Client: The target is an ATP/GTP binding protein from Campylobacter: MSKKFELILSENELLNLVKILPKDGVIVLKGNLASGKTTLVKQIVKFHGISEVATSPTFSVMQNYGEIYHYDIYNSGFEGILKNGLYENFFEDGLHLVEWGDENLMKLLEKFGLDYCVVEIENLDKKRKYKVSYA

The starting nanobody, numbered sequentially along its chain, is: EVQLVESGGGLVQPGGSLRLSCVGSGRIGGSYSRGWYRQAPGQEPEFLARIFGGGGKIYADSVKGRFTISRDLAKSTVYLQMDYLKPEDTAVYYCNAWSKFSTEEAWGQGTQVTVSS

Predicted complex (target, then binder):
């Protein structure tokens, strides 16, 4: 039932991960500052043929590229998702990419019965380790 | 098991139209999102379009306005209407199904589209 795997990839190999990540639903991206969360989002958006270069919506909390929704809760945390009813957007069709998702967000998703994938990113000098788990 | 079968490919002149079909069978349900991709020799797969369980749609910028994804839920079929075809649209076209509930993915075997004068 639960699925987990790890990949160690250089940036030029990142398409190998993007091709196997969920095409629908919620992906929670975890990792320290400069760990490559936004880089992965950029590649996912690019893989969907979107010419606009993704940037983190750190202050606006969310932006979208059609049915790809990009969230950054670094500043507002879980409270930003709740405060404006933004959590309701997770029920919209599409692919939801959440930078800085935390335990509170994941518990909210579970409470509402929304399945999600967690990608944890760790720098390893020249490469990055991606730990992928499904919930 | 989910199985996908594409059809509708063929040879068409530039400026022409084709409609691809992708029939799903097995445990495929309305909650599956369905997509279209293409691949030319020696290239990585290119995303074209996806229709989600609730009917929302997304298109790659390169085909927006020329390609239209649609579906018939009763027939478990998804379509790609391709208009104003160009030689650079020549590729093998694949359909895809994704289940967010089972993390399962299915691909068709592909259908060749050739756009040539």
């Amino acid at each position: 039932m639960s699925k987990k795997f790890e990949l160690i990839l250089s940036e030029n190999e990142l398409l190998n991960l993007v091709k196997i990540l969920p095409k629908d639903g919620v992906i929670v991206l975890k990792g320290n500052l400069a760990s490559g969360k936004t880089t992965l989002v950029k590649q996912i958006v690019k893989f969907h043929g979107i010419s606009e270069v993704a940037t983190s919506p750190t202050f606006s909390v969310m932006q979208n590229y059609g049915e790809i929704y990009h969230y950054d809760i670094y500043n507002s945390g879980f409270e930003g998702i709740l405060k404006n009813g933004l959590y309701e957007n997770f029920f919209e069709d599409g692919l939801h990419l959440v930078e800085w998702g935390d335990e509170n967000l994941m518990k909210l998703l579970e409470k509402f019965g929304l399945d999600y994938c967690v990608v944890e990113i760790e720098n390893l000098d020249k490469k990055r380790k991606y730990k992928v788990s499904y919930a | 098991e989910v199985q996908l079968v594409e059809s509708g490919g063929g040879l068409v002149q530039p400026g022409g139209s084709l409609r691809l079909s992708c029939v799903g069978s097995g445990r495929i349900g309305g909650s599956y999102s369905r997509g279209w991709y293409r691949q030319a020799p020696g290239q990585e797969p290119e995303f074209l379009a996806r229709i989600f369980g609730g009917g929302g749609k997304i298109y790659a910028d390169s085909v927006k306005g020329r390609f239209t994804i649609s579906r018939d839920l009763a027939k478990s079929t998804v379509y790609l209407q391709m208009d104003y075809l160009k030689p650079e649209d020549t590729a093998v076209y694949y359909c895809n199904a994704w289940s967010k509930f089972s993390t399962e993915e299915a691909w068709g075997q592909g259908t060749q589209v050739t756009v040539s004068s």

Consultant: Every structure and binding effect discussed here is a computational prediction, not a measurement.

Client: The first round is R50S/G54D, in the binder's CDR2. R50 rests against target K23, and G54 makes a backbone hydrogen bond with target D93. How does affinity respond?

Consultant: Predicted affinity falls sharply, and no reliable pose emerges. Serine may be too short to reach K23, and aspartate may repel D93. The starting design remains the running best.

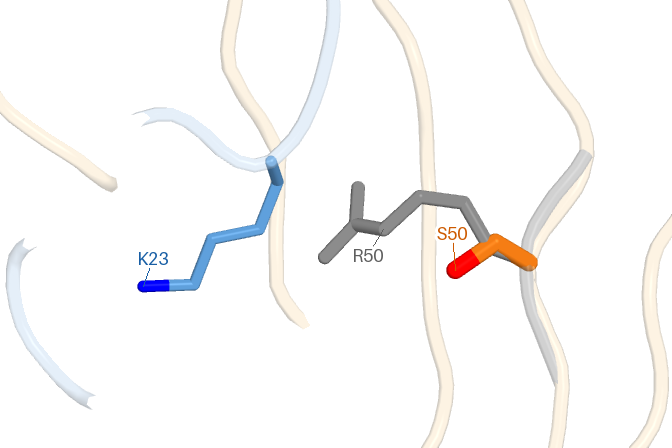
R50S beside target K23, overlaid on the earlier pose, with the old side chain gray, the new one orange and target residues blue. Dashes in these pictures mark polar contacts in a single prediction; only those that persist from model to model count as bonds in the text.

Client: In CDR3, N96 grazes target K23 and T103 lies against target Y134. Is N96Q/T103V a gain, a loss or neutral?

Consultant: A predicted loss. Both positions keep their contacts, while binder S33 loses touch with target D24. That indirect change may matter, but the cause is unclear.

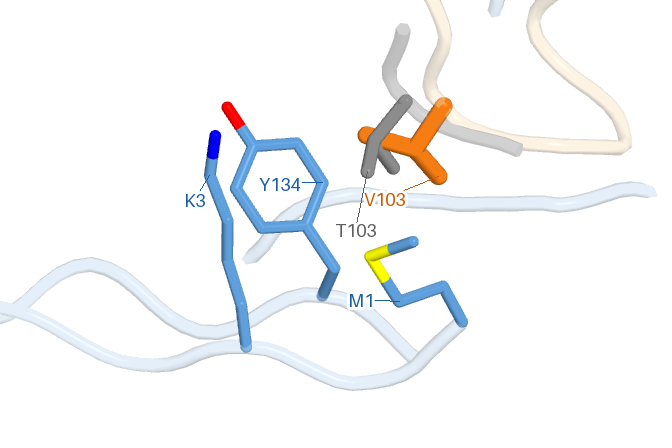
T103V with target M1, K3 and Y134.

Client: Binder I58 in CDR2 meets target I68, and W98 in CDR3 covers target P22, K23 and D24. Would I58S/W98Q leave binding unaffected?

Consultant: No, predicted binding drops steeply, with no dependable placement. Both edits replace hydrophobic side chains with smaller polar ones, probably giving up buried surface.

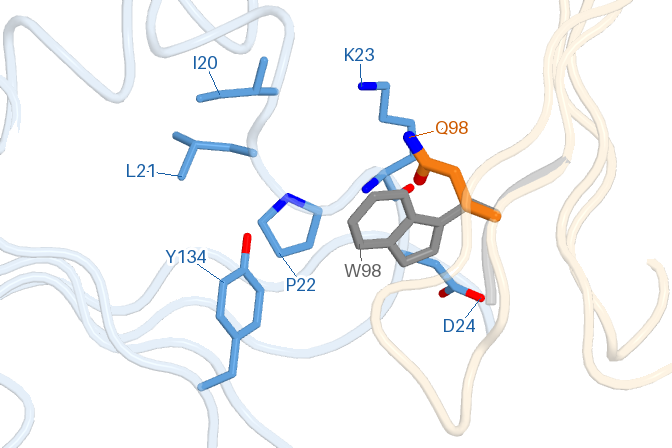
W98Q overlaid on the earlier pose, with target P22, K23 and D24.

Client: Next is F52W/G54S/F101L/T103N. F52 in CDR2 sits against target D24, E67, D93 and G94, and G54 bonds to D93. In CDR3, F101 brushes target D115 and T103 meets Y134. Does this enhance binding?

Consultant: No, it greatly reduces predicted binding. W52 keeps the same neighbors, S54 adds packing on D93, and N103 bonds to the backbone of target A135. However, binder G55 and G56 lose their backbone bonds to D93, though G53 gains one. The larger ring may displace the loop, but any of the edits could contribute.

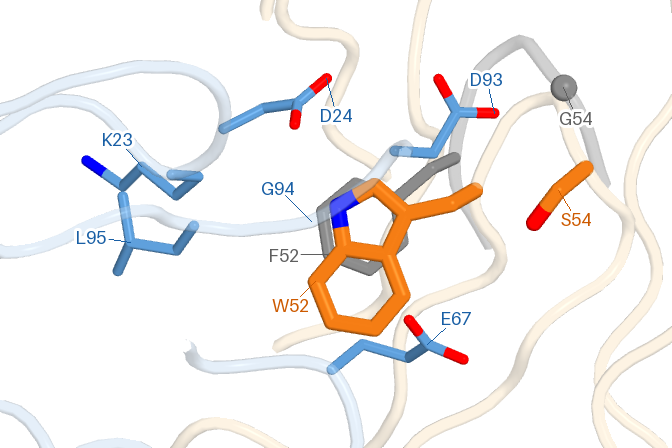
F52W/G54S with target D24, E67, D93 and G94.

Client: Does F52L/G54L leave binding unchanged? It alters that same ring and the glycine bonded to target D93.

Consultant: No, predicted binding goes far down, and the pose is uncertain. Leucine may be a poor substitute for a flat ring at 52, or an awkward neighbor for the charged D93 at 54.

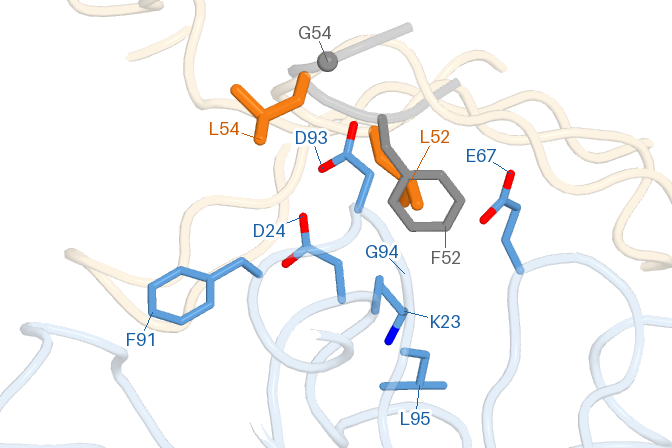
F52L/G54L with target D24, E67, F91 and D93.

Client: What does I58V/F101S do to affinity? I58 touches target I68, while F101 only skims target D115.

Consultant: There is no discernible predicted effect. V58 has no consistent contact and S101 stays marginal, while binder W98 gains a hydrogen bond to target D24 and binder K100 settles against it. The I68 contact seems either dispensable or compensated. The starting design stays the running best.

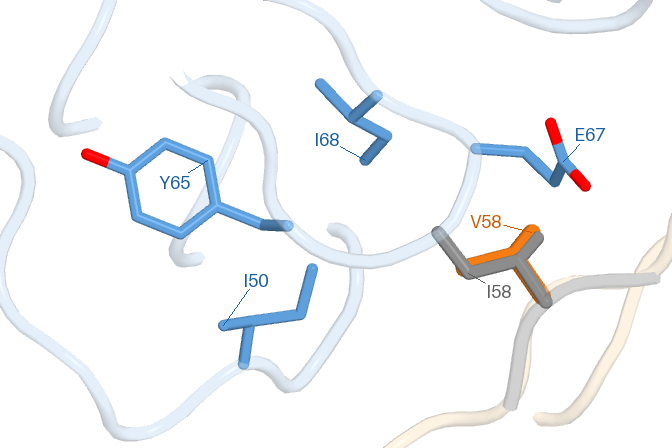
I58V with target I50, Y65, E67 and I68.

Client: How would you label G54K/K100R? G54 has its backbone bond to target D93, and K100 in CDR3 lightly touches target D24, G25 and D115.

Consultant: A predicted gain, and the new running best. K54 keeps the bond, lies against D93 and adds a hydrogen bond to the backbone of target F91. R100 packs against D24 and G25. Long, positive side chains plausibly suit this acidic surface, though the credit cannot be divided.

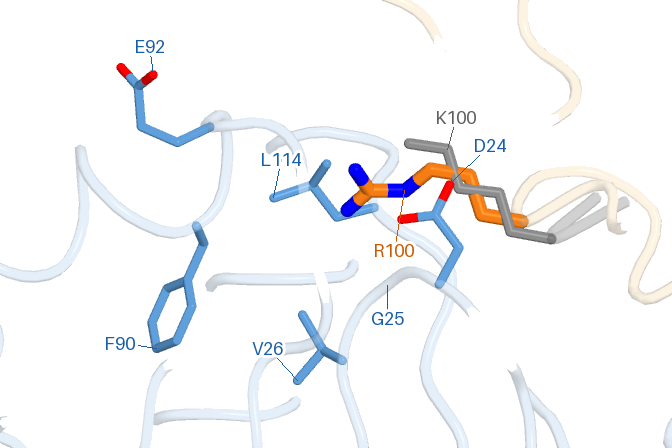
K100R with target D24, G25 and E92.

Client: Is it true that F52G/I58N leaves binding unaffected? F52 lies between target D24 and D93, and I58 against target I68.

Consultant: No, binding is expected to drop heavily, and no convincing pose remains. Since shortening 58 was tolerated earlier, I suspect the missing ring, although a polar asparagine could also hurt.

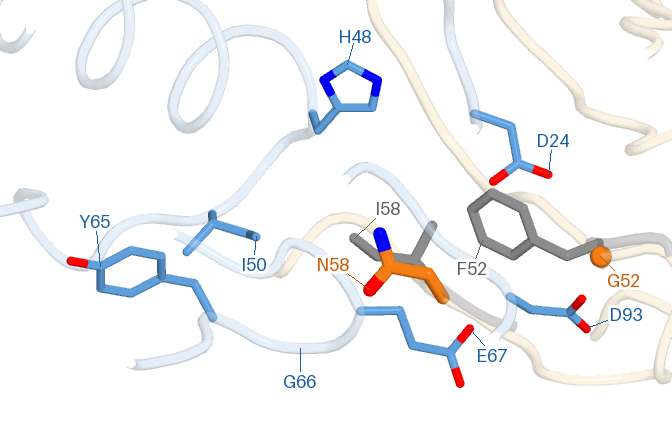
F52G/I58N with target D24, H48, E67 and D93.

Client: Does S33G/F52W/Y59Q/E105Q enhance binding? S33 in CDR1 and F52 both touch target D24, Y59 in CDR2 grazes target H48, and E105 in CDR3 forms a salt bridge with target K23.

Consultant: No, modelled binding is much weaker, with no trustworthy pose. Glutamine cannot keep the salt bridge, and tryptophan may fit badly at 52, but neither explanation is isolated.

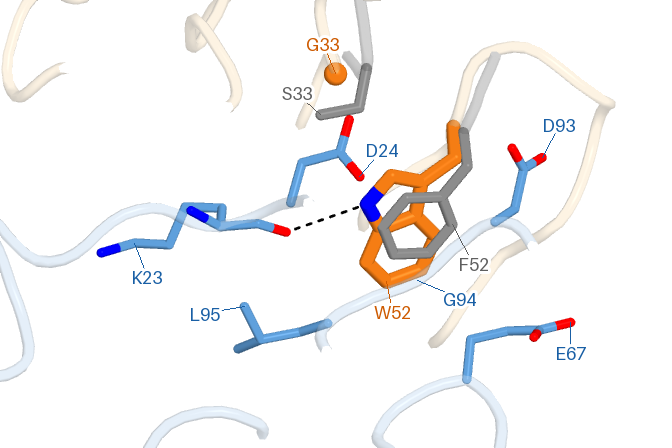
F52W/S33G with target K23, D24, E67 and D93.

Client: S33 contacts target D24, and F101 is just within reach of target G113 and D115. Does S33V/F101D leave binding unchanged?

Consultant: No, predicted binding goes up, making this the running best. V33 still meets D24, and D101 merely brushes target M1. Elsewhere, binder R50 gains a hydrogen bond to target H48 and binder R100 a salt bridge to D115, while binder E44 leaves target L15. The benefit may come indirectly, from how the loops settle.

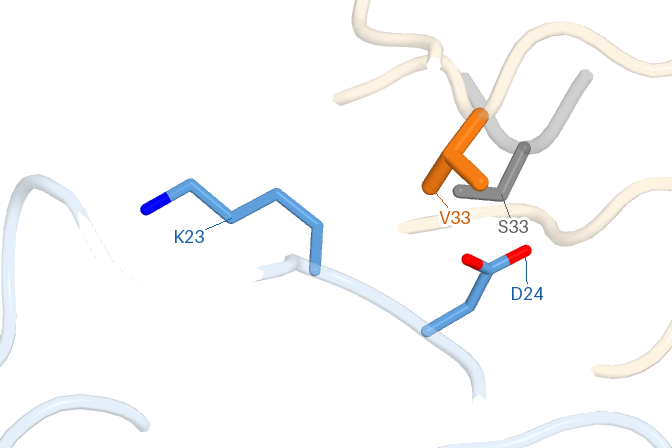
S33V with target K23 and D24.

Client: Evaluate G53R/G56S/I58L/T103V. In CDR2, G53 skims target D93, G56 bonds to it through the backbone, and I58 meets target I68. T103 now rests on target K3.

Consultant: Predicted affinity increases, and all these edits enter the running best. R53 forms salt bridges with target D24 and D115, while binder R100 gives up its D115 bridge and bonds to the backbone of target Y116. S56 keeps the backbone bond, adds a hydrogen bond to D93, and packs against it and target E67. L58 reaches H48 as well as I68, and V103 spans K3 and Y134.

Better pairing with the acidic residues is a likely reason. T103V also appeared in a losing pair, so its own value is uncertain.

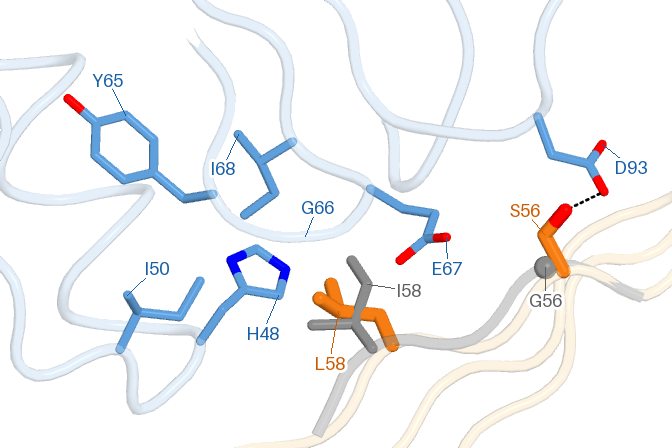
I58L/G56S with target H48, E67, I68 and D93.

Client: Gain, loss or neutral for F52Y/S56G? F52 and S56 both lie against target E67 and D93, and S56 hydrogen-bonds to D93.

Consultant: A predicted loss. Y52 keeps the ring's contacts, but G56 retains only the backbone bond. Losing the serine hydroxyl is a plausible cause, though tyrosine may carry its own cost.

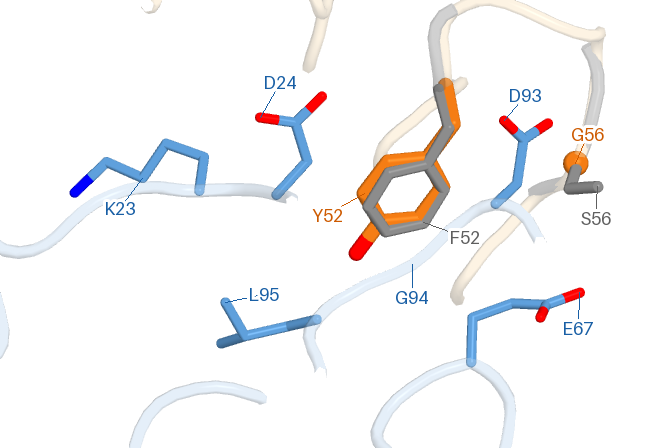
F52Y/S56G with target D24, E67, D93 and G94.

Client: Would F52N/R53K leave binding unaffected? F52 holds its usual site by target G94, and R53 bridges target D24 and D115.

Consultant: No, computed binding drops greatly, without a settled pose. Asparagine lacks the ring's broad surface, and lysine, though positive, may span two aspartates less well than arginine.

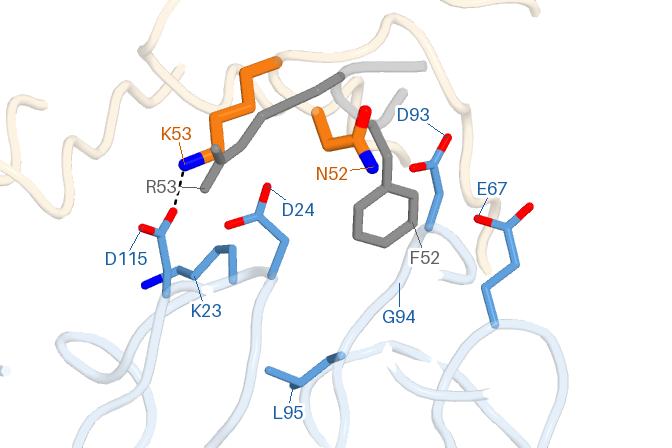
F52N/R53K with target D24, E67, D93 and D115.

Client: Does F52G/W98F enhance binding? F52 sits between target D24 and D93, and W98 now covers target P22 and K23.

Consultant: No, it strongly reduces predicted binding, and the complex cannot be placed reliably. F52G also featured in an earlier large loss, so this says little about phenylalanine at 98.

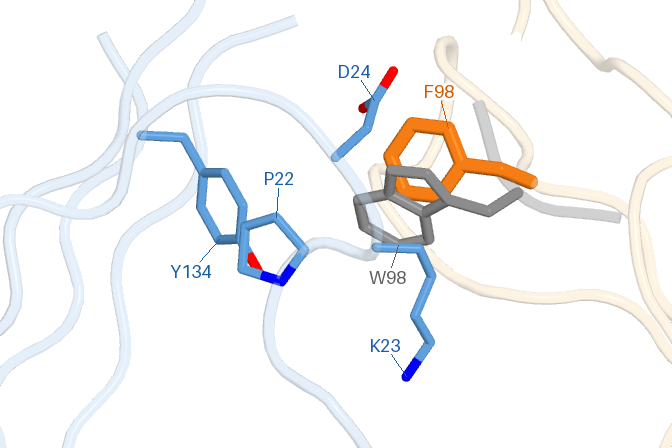
W98F overlaid on the earlier pose, with target P22, K23, D24 and Y134.

Client: Is binding unchanged with F52M/K57I? F52 touches target D24, E67, D93 and G94, while K57 in CDR2 only grazes E67.

Consultant: No, predicted binding goes down a long way. M52 keeps D93 and G94 but loses D24 and E67, and I57 remains peripheral. Binder R50 also comes close to the like-charged target K23. A flexible chain apparently fills this site less fully than the ring, though removing a positive charge near E67 may contribute.

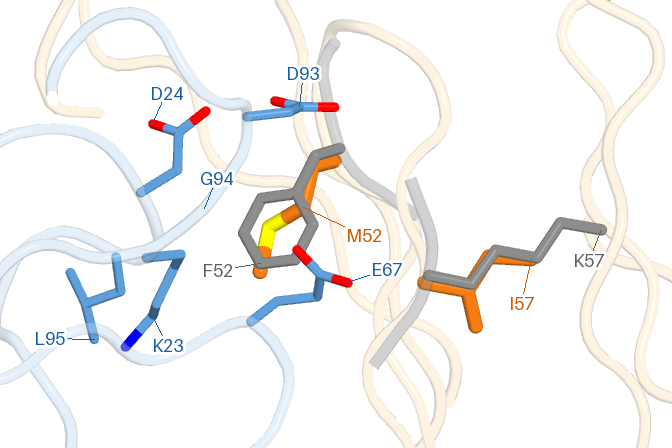
F52M/K57I with target D24, E67, D93 and G94.

Client: What is the effect of W98D/R100L? W98 lies over target P22 and K23. R100 rests on target D115 and Y134 and bonds to the backbones of Y116 and A135.

Consultant: Predicted affinity decreases. D98 forms a salt bridge with K23 but loses P22. L100 packs against P22, D115, Y116 and Y134, but its side chain cannot donate hydrogen bonds. The new contacts seem not to repay the lost ring and bonds.

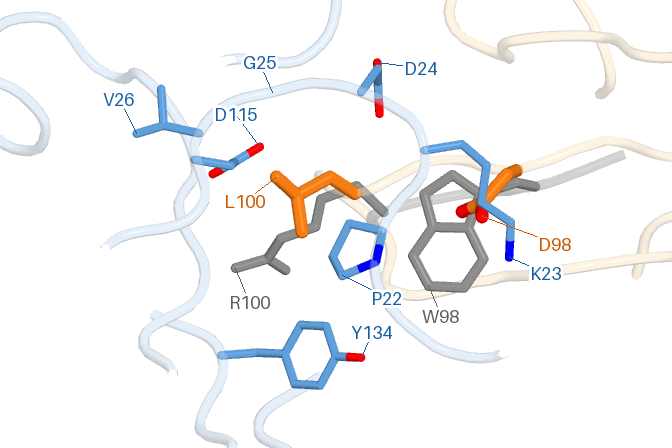
R100L/W98D with target P22, K23, D115 and Y134.

Client: How would you label V33T/F52G/L58N/D101E? V33 and F52 touch target D24, L58 meets target H48 and I68, and D101 has no lasting contact.

Consultant: A large predicted loss, with no credible pose. Removing the ring at 52 and making 58 polar repeats an earlier unfavorable pairing, so little can be inferred about the other edits.

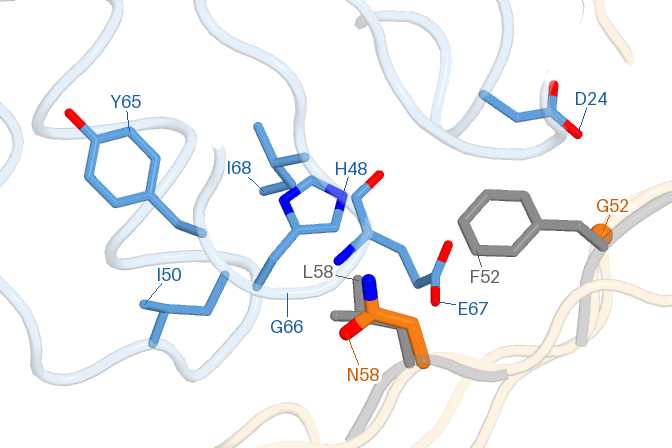
L58N/F52G with target D24, H48, E67 and I68.

Client: Which design is best overall?

Consultant: The one carrying S33V/G53R/G54K/G56S/I58L/K100R/F101D/T103V. It has a confidently modelled interface and is predicted to bind far better than the start.

Its sequence is: EVQLVESGGGLVQPGGSLRLSCVGSGRIGGSYVRGWYRQAPGQEPEFLARIFRKGSKLYADSVKGRFTISRDLAKSTVYLQMDYLKPEDTAVYYCNAWSRDSVEEAWGQGTQVTVSS

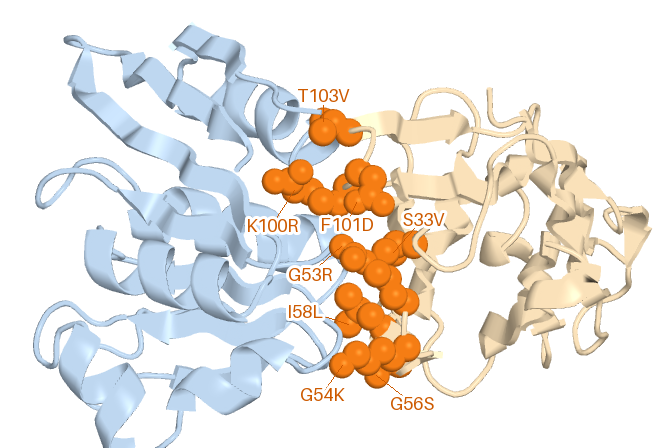
The whole final complex, with the target pale blue, the binder pale orange and side chains that differ from the start as orange spheres.

Client: What does this target want from a binder?

Consultant: The predictions favor phenylalanine at binder position 52, against target D24, E67, D93 and G94. Every variant replacing it fares worse, although each carries other edits too. Around it, they favor positive or hydrogen-bonding side chains for the acidic surface: R53 for target D24 and D115, K54 for D93 and the F91 backbone, and S56 for D93, with the loop's backbone bonds to D93 intact.

In CDR3, they favor W98 over target P22 and K23, R100 bonding to the target backbone, and E105 paired with K23. Binder V33, L58 and V103 supply modest hydrophobic packing, while 101 makes little direct contact. Binder R50 holds on to target K23 and H48. Framework residues Y37, E44, F47, A60 and D61 contact target K19 and the stretch from F47 to S51, but their importance is untested.

The predictions argue against replacing the ring at 52, shrinking W98, pairing such edits with a polar residue at 58, or stripping hydrogen-bond donors from 56 and 100. An acidic side chain beside target D93 also looks risky.